User: The target is a PIN domain-containing protein from Bacillota: MKIMIDTNLVLDLLLKRKPFDEAAYKIFKLSEEEKIEAFIASFAITDIYYFLRKELSHEICIEAINTLMEIAKPVSIAKKDIEKALRFSEFNDLEDALQLQCAKKIKADYIVTRDERFLKLTNKAITPDEFLKLYEK

The starting binder is a nanobody, numbered sequentially along its chain: QVQLVESGGGLVRTGGSLRLSCAASGSTSSIVVYKWYRQAPGLQREWIATIYRKGGTNYASSVEGRFTGSRENEETVYLYLNNLEPEDTAVYYCEVSLSRLFVSYWGQGTQVTVSS

Modelled complex:
Amino acid sequence: MKIMIDTNLVLDLLLKRKPFDEAAYKIFKLSEEEKIEAFIASFAITDIYYFLRKELSHEICIEAINTLMEIAKPVSIAKKDIEKALRFSEFNDLEDALQLQCAKKIKADYIVTRDERFLKLTNKAITPDEFLKLYEK
Amino acid sequence: QVQLVESGGGLVRTGGSLRLSCAASGSTSSIVVYKWYRQAPGLQREWIATIYRKGGTNYASSVEGRFTGSRENEETVYLYLNNLEPEDTAVYYCEVSLSRLFVSYWGQGTQVTVSS
């Protein structure tokens, strides 16, 4: 099972953000145990670093990102991906379109996100809690 | 490894104040965040405060405005408990999470008892 994970779910894990961190913990634990494959957009790494640095030293941020890379797979963005994302006329947010293109590129079964706008835009989008309910059945 | 020791608990009257401390020892350079929890008899453990390495804080709504977390240094955080009520009676725990994923440590807790 392949899942695409948005930037906020990564931050929920790495910054242990209540009340969202327990669901993030469980999902990434499944990826560590190789029960699912978790993917993140490669362009999200700079955003992740930016938000981590608000609370953490450079060295701690690098350690956290290194351990993230042990359990999650980055999805690259090439010119063709950008061109496809720009043609998604139903999106008003380019970052959401790029996330969807990443999910399509890897043939993700789900996009795991808390973003209500993204949940309304595609039926592949699922909340962390709903994903865990579906998986644990 | 990280070891945590909570202290500063005790018996206090309604409306009183206490300062709890959480002291970390061992390999503390990888600590991302300190959290305070409490557990009243017969209830589930409740998250109450988060204190980040650079001093950012977040609180549960049940304690916001009455409790204040602060960082003393890299290895010690405080939780100031103000305007205490009998419902605040609980064992208070400190937890740290490390930069290495899925690694956290807990203290043994300190008892806070608020009398009428």

Where do they meet?

Advisor: The target offers hydrophobic helical residues, including L13, F28 and I71, along with charged ones such as D21 and E63 and loops around K16 and L56. The nanobody engages them through all three CDRs and framework residues Y37 and W47. Every structure and binding outcome here is a model's prediction, not a measurement.

User: Each variant is compared with the template, the best design so far. In CDR1, S30 hydrogen-bonds to target E63. What does the swap S30A do?

Advisor: Predicted affinity decreases. Alanine makes no steady contact, and although binder L101 gains packing on target L14, that probably cannot replace the hydroxyl's bond.

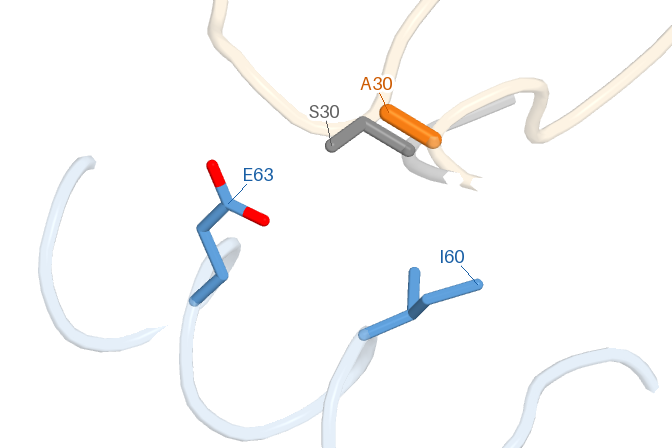
S30A near target I60 and E63, with the old side chain gray, the new one orange and target residues blue. Throughout, dashed lines are the polar contacts of just the one model drawn; only those that persist from model to model count as bonds in the text.

User: F102 in CDR3 lies against target Y25, F28, K29, E32 and I71. How about F102V?

Advisor: It scores far below the template, and the model cannot place the binder reliably. Valine may be too short to span the surface the ring covers.

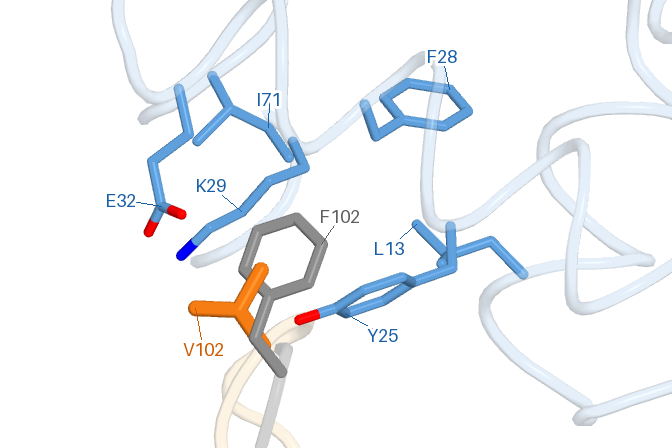
F102V with target Y25, F28 and I71.

User: S99 in CDR3 touches target E63 and hydrogen-bonds to it. And S99A?

Advisor: This comes out ahead in the prediction and becomes the template. Alanine keeps the packing on E63 without the bond. A buried hydroxyl must give up water, and this one may not repay that cost.

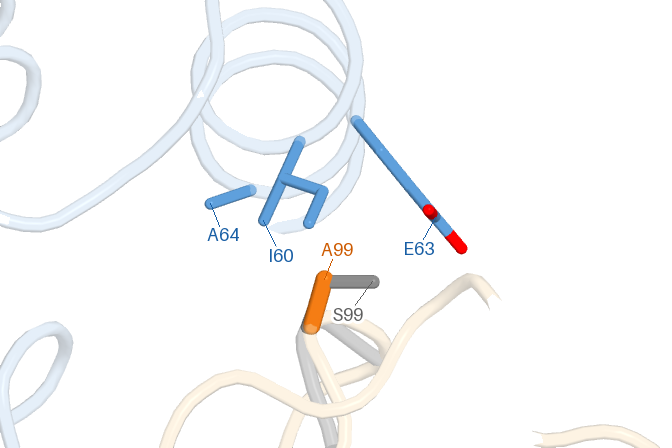
S99A with target I60, E63 and A64.

User: What about F102L, replacing the ring that sits by target Y25 and F28?

Advisor: Predicted affinity decreases sharply, and no dependable binding geometry emerges. Leucine is hydrophobic but lacks the flat aromatic face, which suggests that shape matters here.

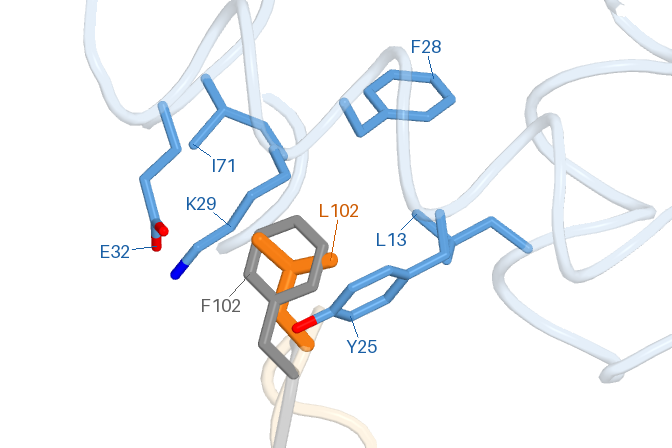
F102L with target Y25, F28 and I71.

User: And F102S, at that same patch?

Advisor: It is less likely to bind, by the model. Serine touches and hydrogen-bonds to target Y25, while binder L101 trades target T67 and I71 for Y25. Losing the ring seems to shift the loop's grip, though the contacts do not explain why serine costs less than valine or leucine.

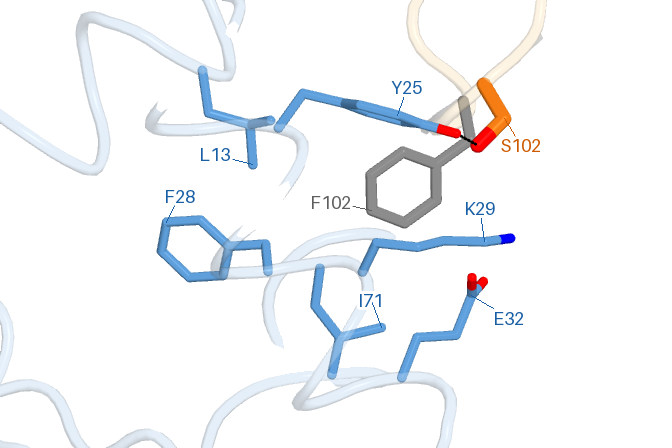
F102S with target Y25, F28 and K29.

User: I31 in CDR1 only grazes target I60. What happens with I31Y?

Advisor: The swap is predicted to diminish binding greatly, leaving the binder's position uncertain. So faint a contact cannot explain that; perhaps tyrosine disturbs the loop's own shape.

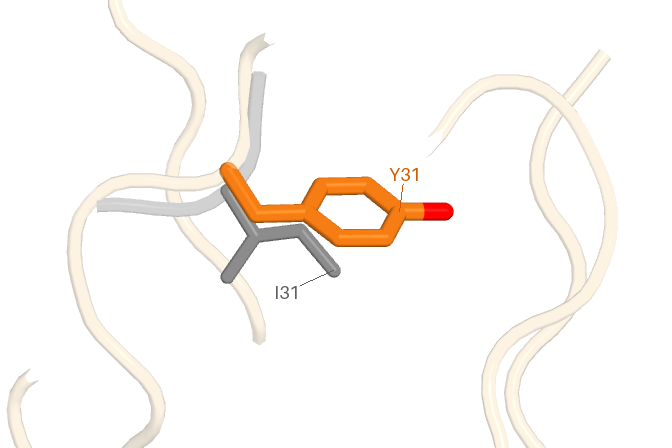
I31Y, with no target residue close enough to be drawn.

User: V33 in CDR1 rests on target K16. How does V33D fare?

Advisor: It comes out behind in the prediction. Aspartate just brushes target L15 and K16, forming no salt bridge. Binder K35 now packs on target K18 but loses its salt bridge to target D21. Valine probably suits the hydrocarbon stem of K16 better than a charge does.

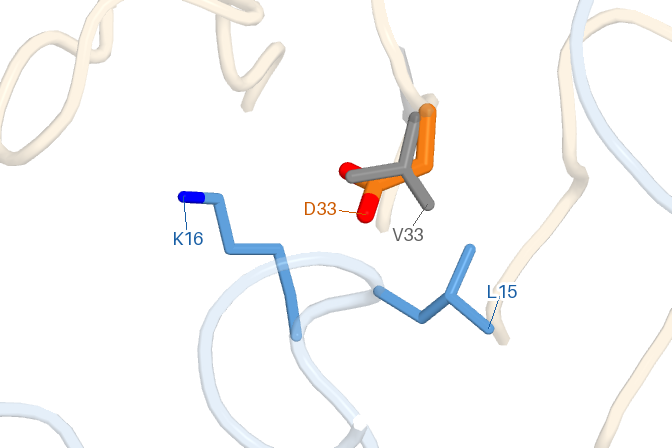
V33D with target L15 and K16.

User: And V33W, at the same contact with target K16?

Advisor: That variant scores far below the template, with no convincing arrangement of the complex. Tryptophan is probably too bulky, so the position seems to favor a compact nonpolar group.

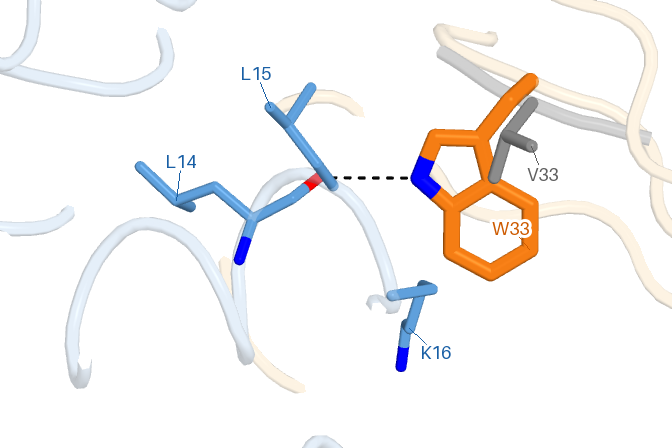
V33W with target L14, L15 and K16.

User: Binder K54 in CDR2 packs on target E55 and L56 and shares a backbone hydrogen bond with E55. It also bonds to the backbone of target R53, close to that residue's positive charge. What does K54L do?

Advisor: Predicted affinity increases, and the swap joins S99A in the template. Leucine keeps the packing and the E55 bond, shedding both the bond to target R53 and the like-charge pairing. Relief of that repulsion may be the benefit. Elsewhere, the backbone of binder A99 gains a hydrogen bond to target T67, and binder R53 loosens from target I60.

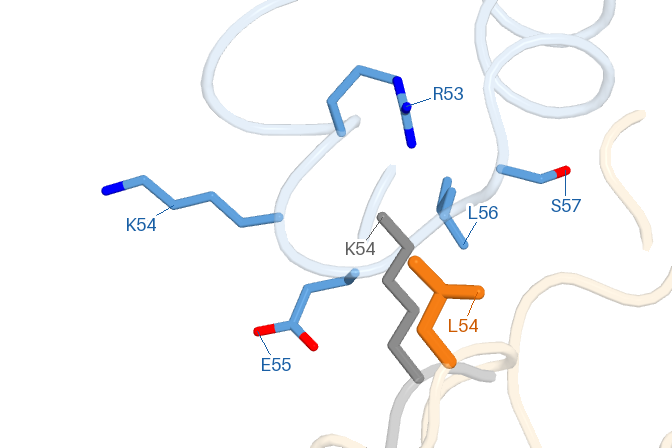
K54L with target R53, E55, L56 and S57.

User: On this template, F102 still contacts target Y25, F28, K29, E32 and I71. How does F102L do here?

Advisor: It comes out far behind in the prediction. This time leucine has a defined place, keeping those contacts except I71. The ring's reach and flat shape both plausibly count.

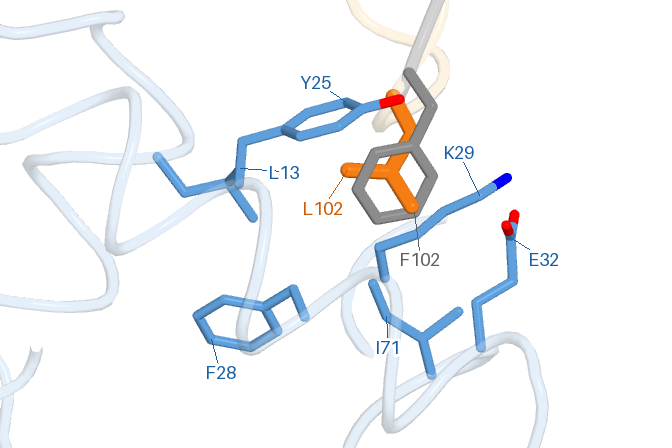
F102L with target Y25, F28, K29, E32 and I71.

User: What if F102D replaces that ring instead?

Advisor: Predicted affinity decreases. Aspartate touches target Y25 and forms a salt bridge with target K29. Binder L101 picks up Y25, but both it and binder A99 lose target T67. The charge pair apparently cannot replace broad aromatic packing.

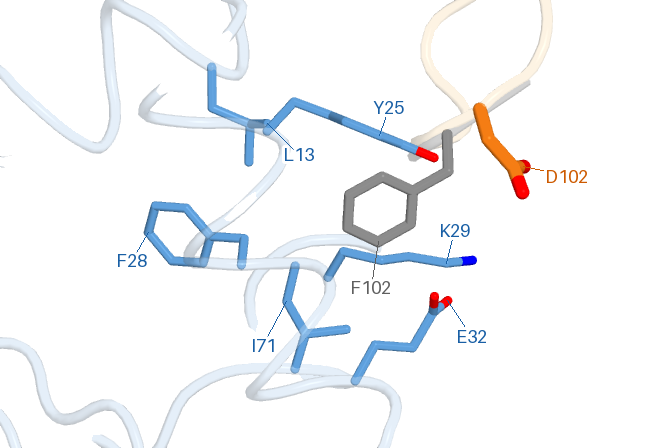
F102D with target Y25, F28 and K29.

User: A99 sits against target E63, with its backbone bonded to target T67. What about A99K?

Advisor: It is much less likely to bind, by the model, which finds no trustworthy placement. Despite the nearby negative charge, there is probably too little room for lysine.

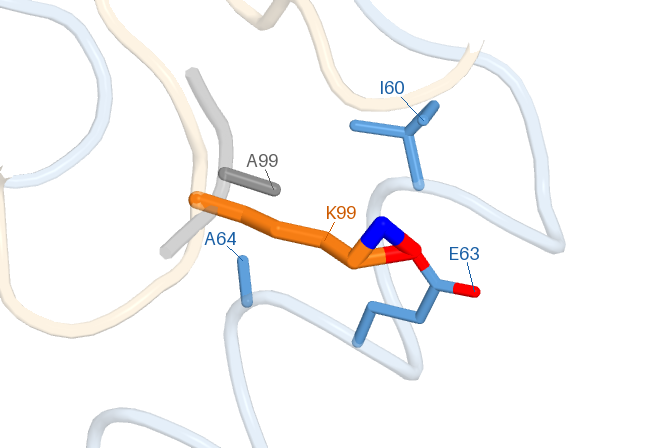
A99K with target I60, E63 and A64.

User: Binder R53 in CDR2 now only skims target E55, L56 and I60. And R53Y?

Advisor: It scores about level with the template, so arginine stays. Tyrosine settles against target L56, S57 and I60, but extra packing alone seems to bring no net gain here.

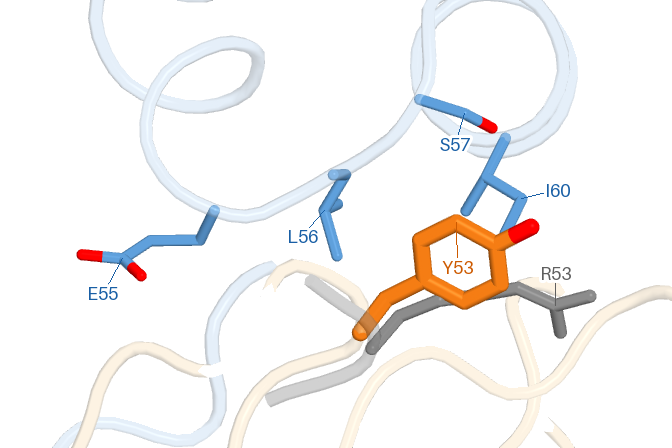
R53Y with target L56, S57 and I60.

User: L101 in CDR3 nestles against target L13, T67 and I71. What does L101R do?

Advisor: Predicted affinity decreases steeply, and the complex has no reliable structure. Arginine would likely bury a charge in a largely hydrophobic patch.

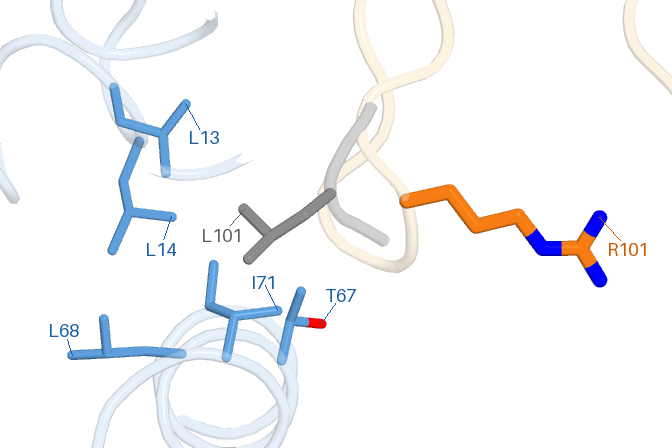
L101R with target L13, T67 and I71.

User: Y52 in CDR2 packs on target L15 and E55 and hydrogen-bonds to the L15 backbone. How about Y52K?

Advisor: The variant scores far below the template and cannot be positioned with confidence. Lysine could in principle pair with E55, but a flexible chain is probably a poor substitute for the rigid ring.

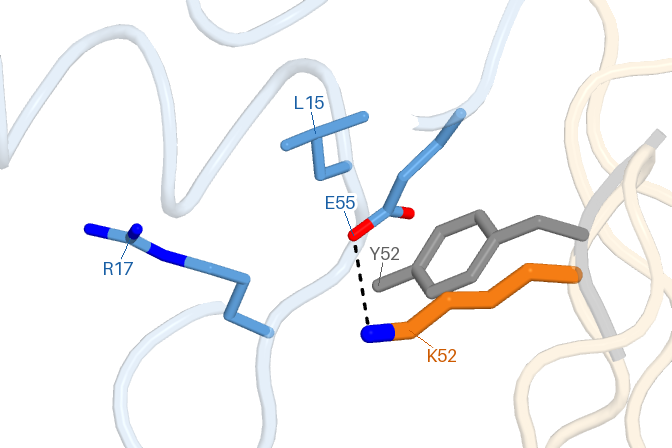
Y52K with target L15, R17 and E55.

User: And Y52N, at those same contacts?

Advisor: This is also predicted to diminish binding greatly, again without a clear binding mode. Asparagine can form hydrogen bonds, but likely lacks tyrosine's reach and packing surface.

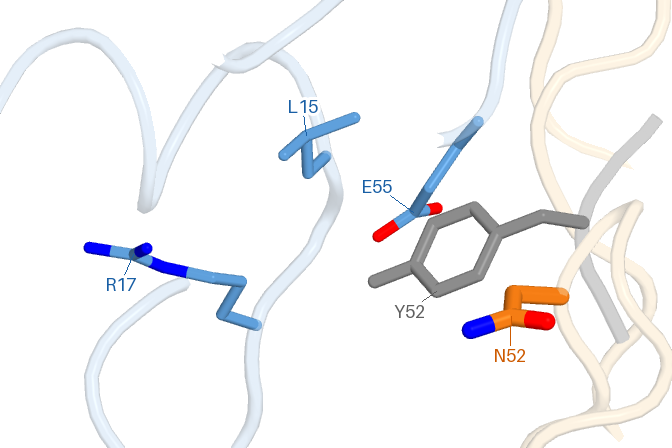
Y52N with target L15, R17 and E55.

User: Binder R53 still has only light contact with target E55, L56 and I60. What does R53Q do?

Advisor: It is more likely to bind, by the model, and is carried into the template. Glutamine hydrogen-bonds to both the side chain and backbone of target S57 and packs on I60, while binder L54 also gains contact with S57. Well-placed bonds may supply what tyrosine's packing does not.

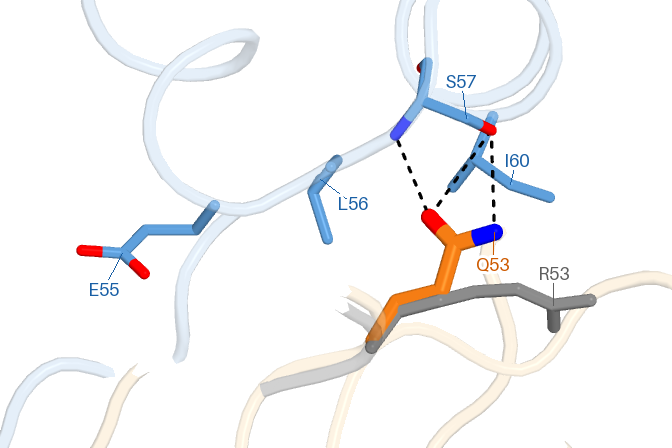
R53Q with target L56, S57 and I60.

User: With Q53 bonded to target S57 and resting on I60, what about Q53L?

Advisor: It comes out far behind in the prediction. Leucine packs only on target L56, and binder L54 loses target S57. Lacking polar groups, leucine cannot make the S57 bonds, which probably contributes to the drop.

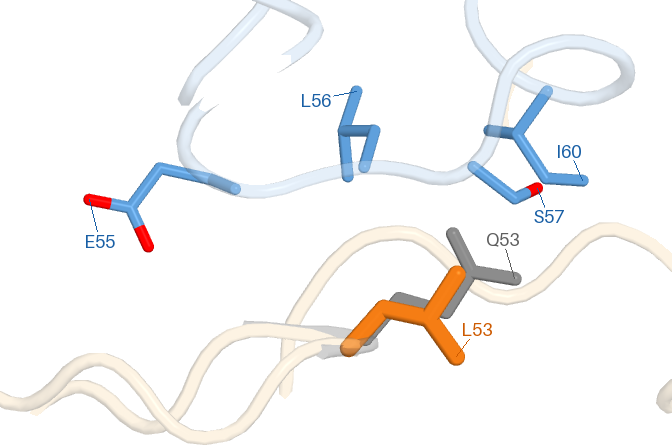
Q53L with target L56, S57 and I60.

User: Which design is best overall?

Advisor: The one combining R53Q, K54L and S99A. It scores far above the starting nanobody, with a confidently predicted interface: QVQLVESGGGLVRTGGSLRLSCAASGSTSSIVVYKWYRQAPGLQREWIATIYQLGGTNYASSVEGRFTGSRENEETVYLYLNNLEPEDTAVYYCEVSLARLFVSYWGQGTQVTVSS

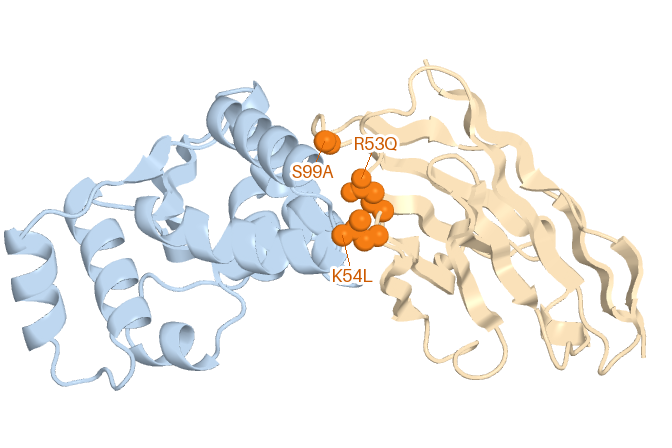
The final complex, with the target pale blue, the binder pale orange and side chains changed from the start as orange spheres.

User: So what does this target want from a binder?

Advisor: In CDR3, the predictions favor phenylalanine at 102 across target Y25, F28 and I71, leucine at 101 on the neighboring hydrophobic patch, and a small alanine at 99.

In CDR2, they favor tyrosine at 52 against target L15, glutamine at 53 to bond with target S57, and uncharged leucine at 54 near target R53.

In CDR1, they favor serine at 30 to bond with target E63, isoleucine at 31, and compact valine at 33 against target K16. Binder K35, Y37 and W47 also contact the target's K16 to D21 stretch, but no variant tests them.

The predictions argue against removing the rings at 52 and 102, putting leucine at 53, or adding bulk at 31, 33 or 99. They also disfavor a new charge at 33, 52, 99, 101 or 102, even where an opposite charge lies nearby.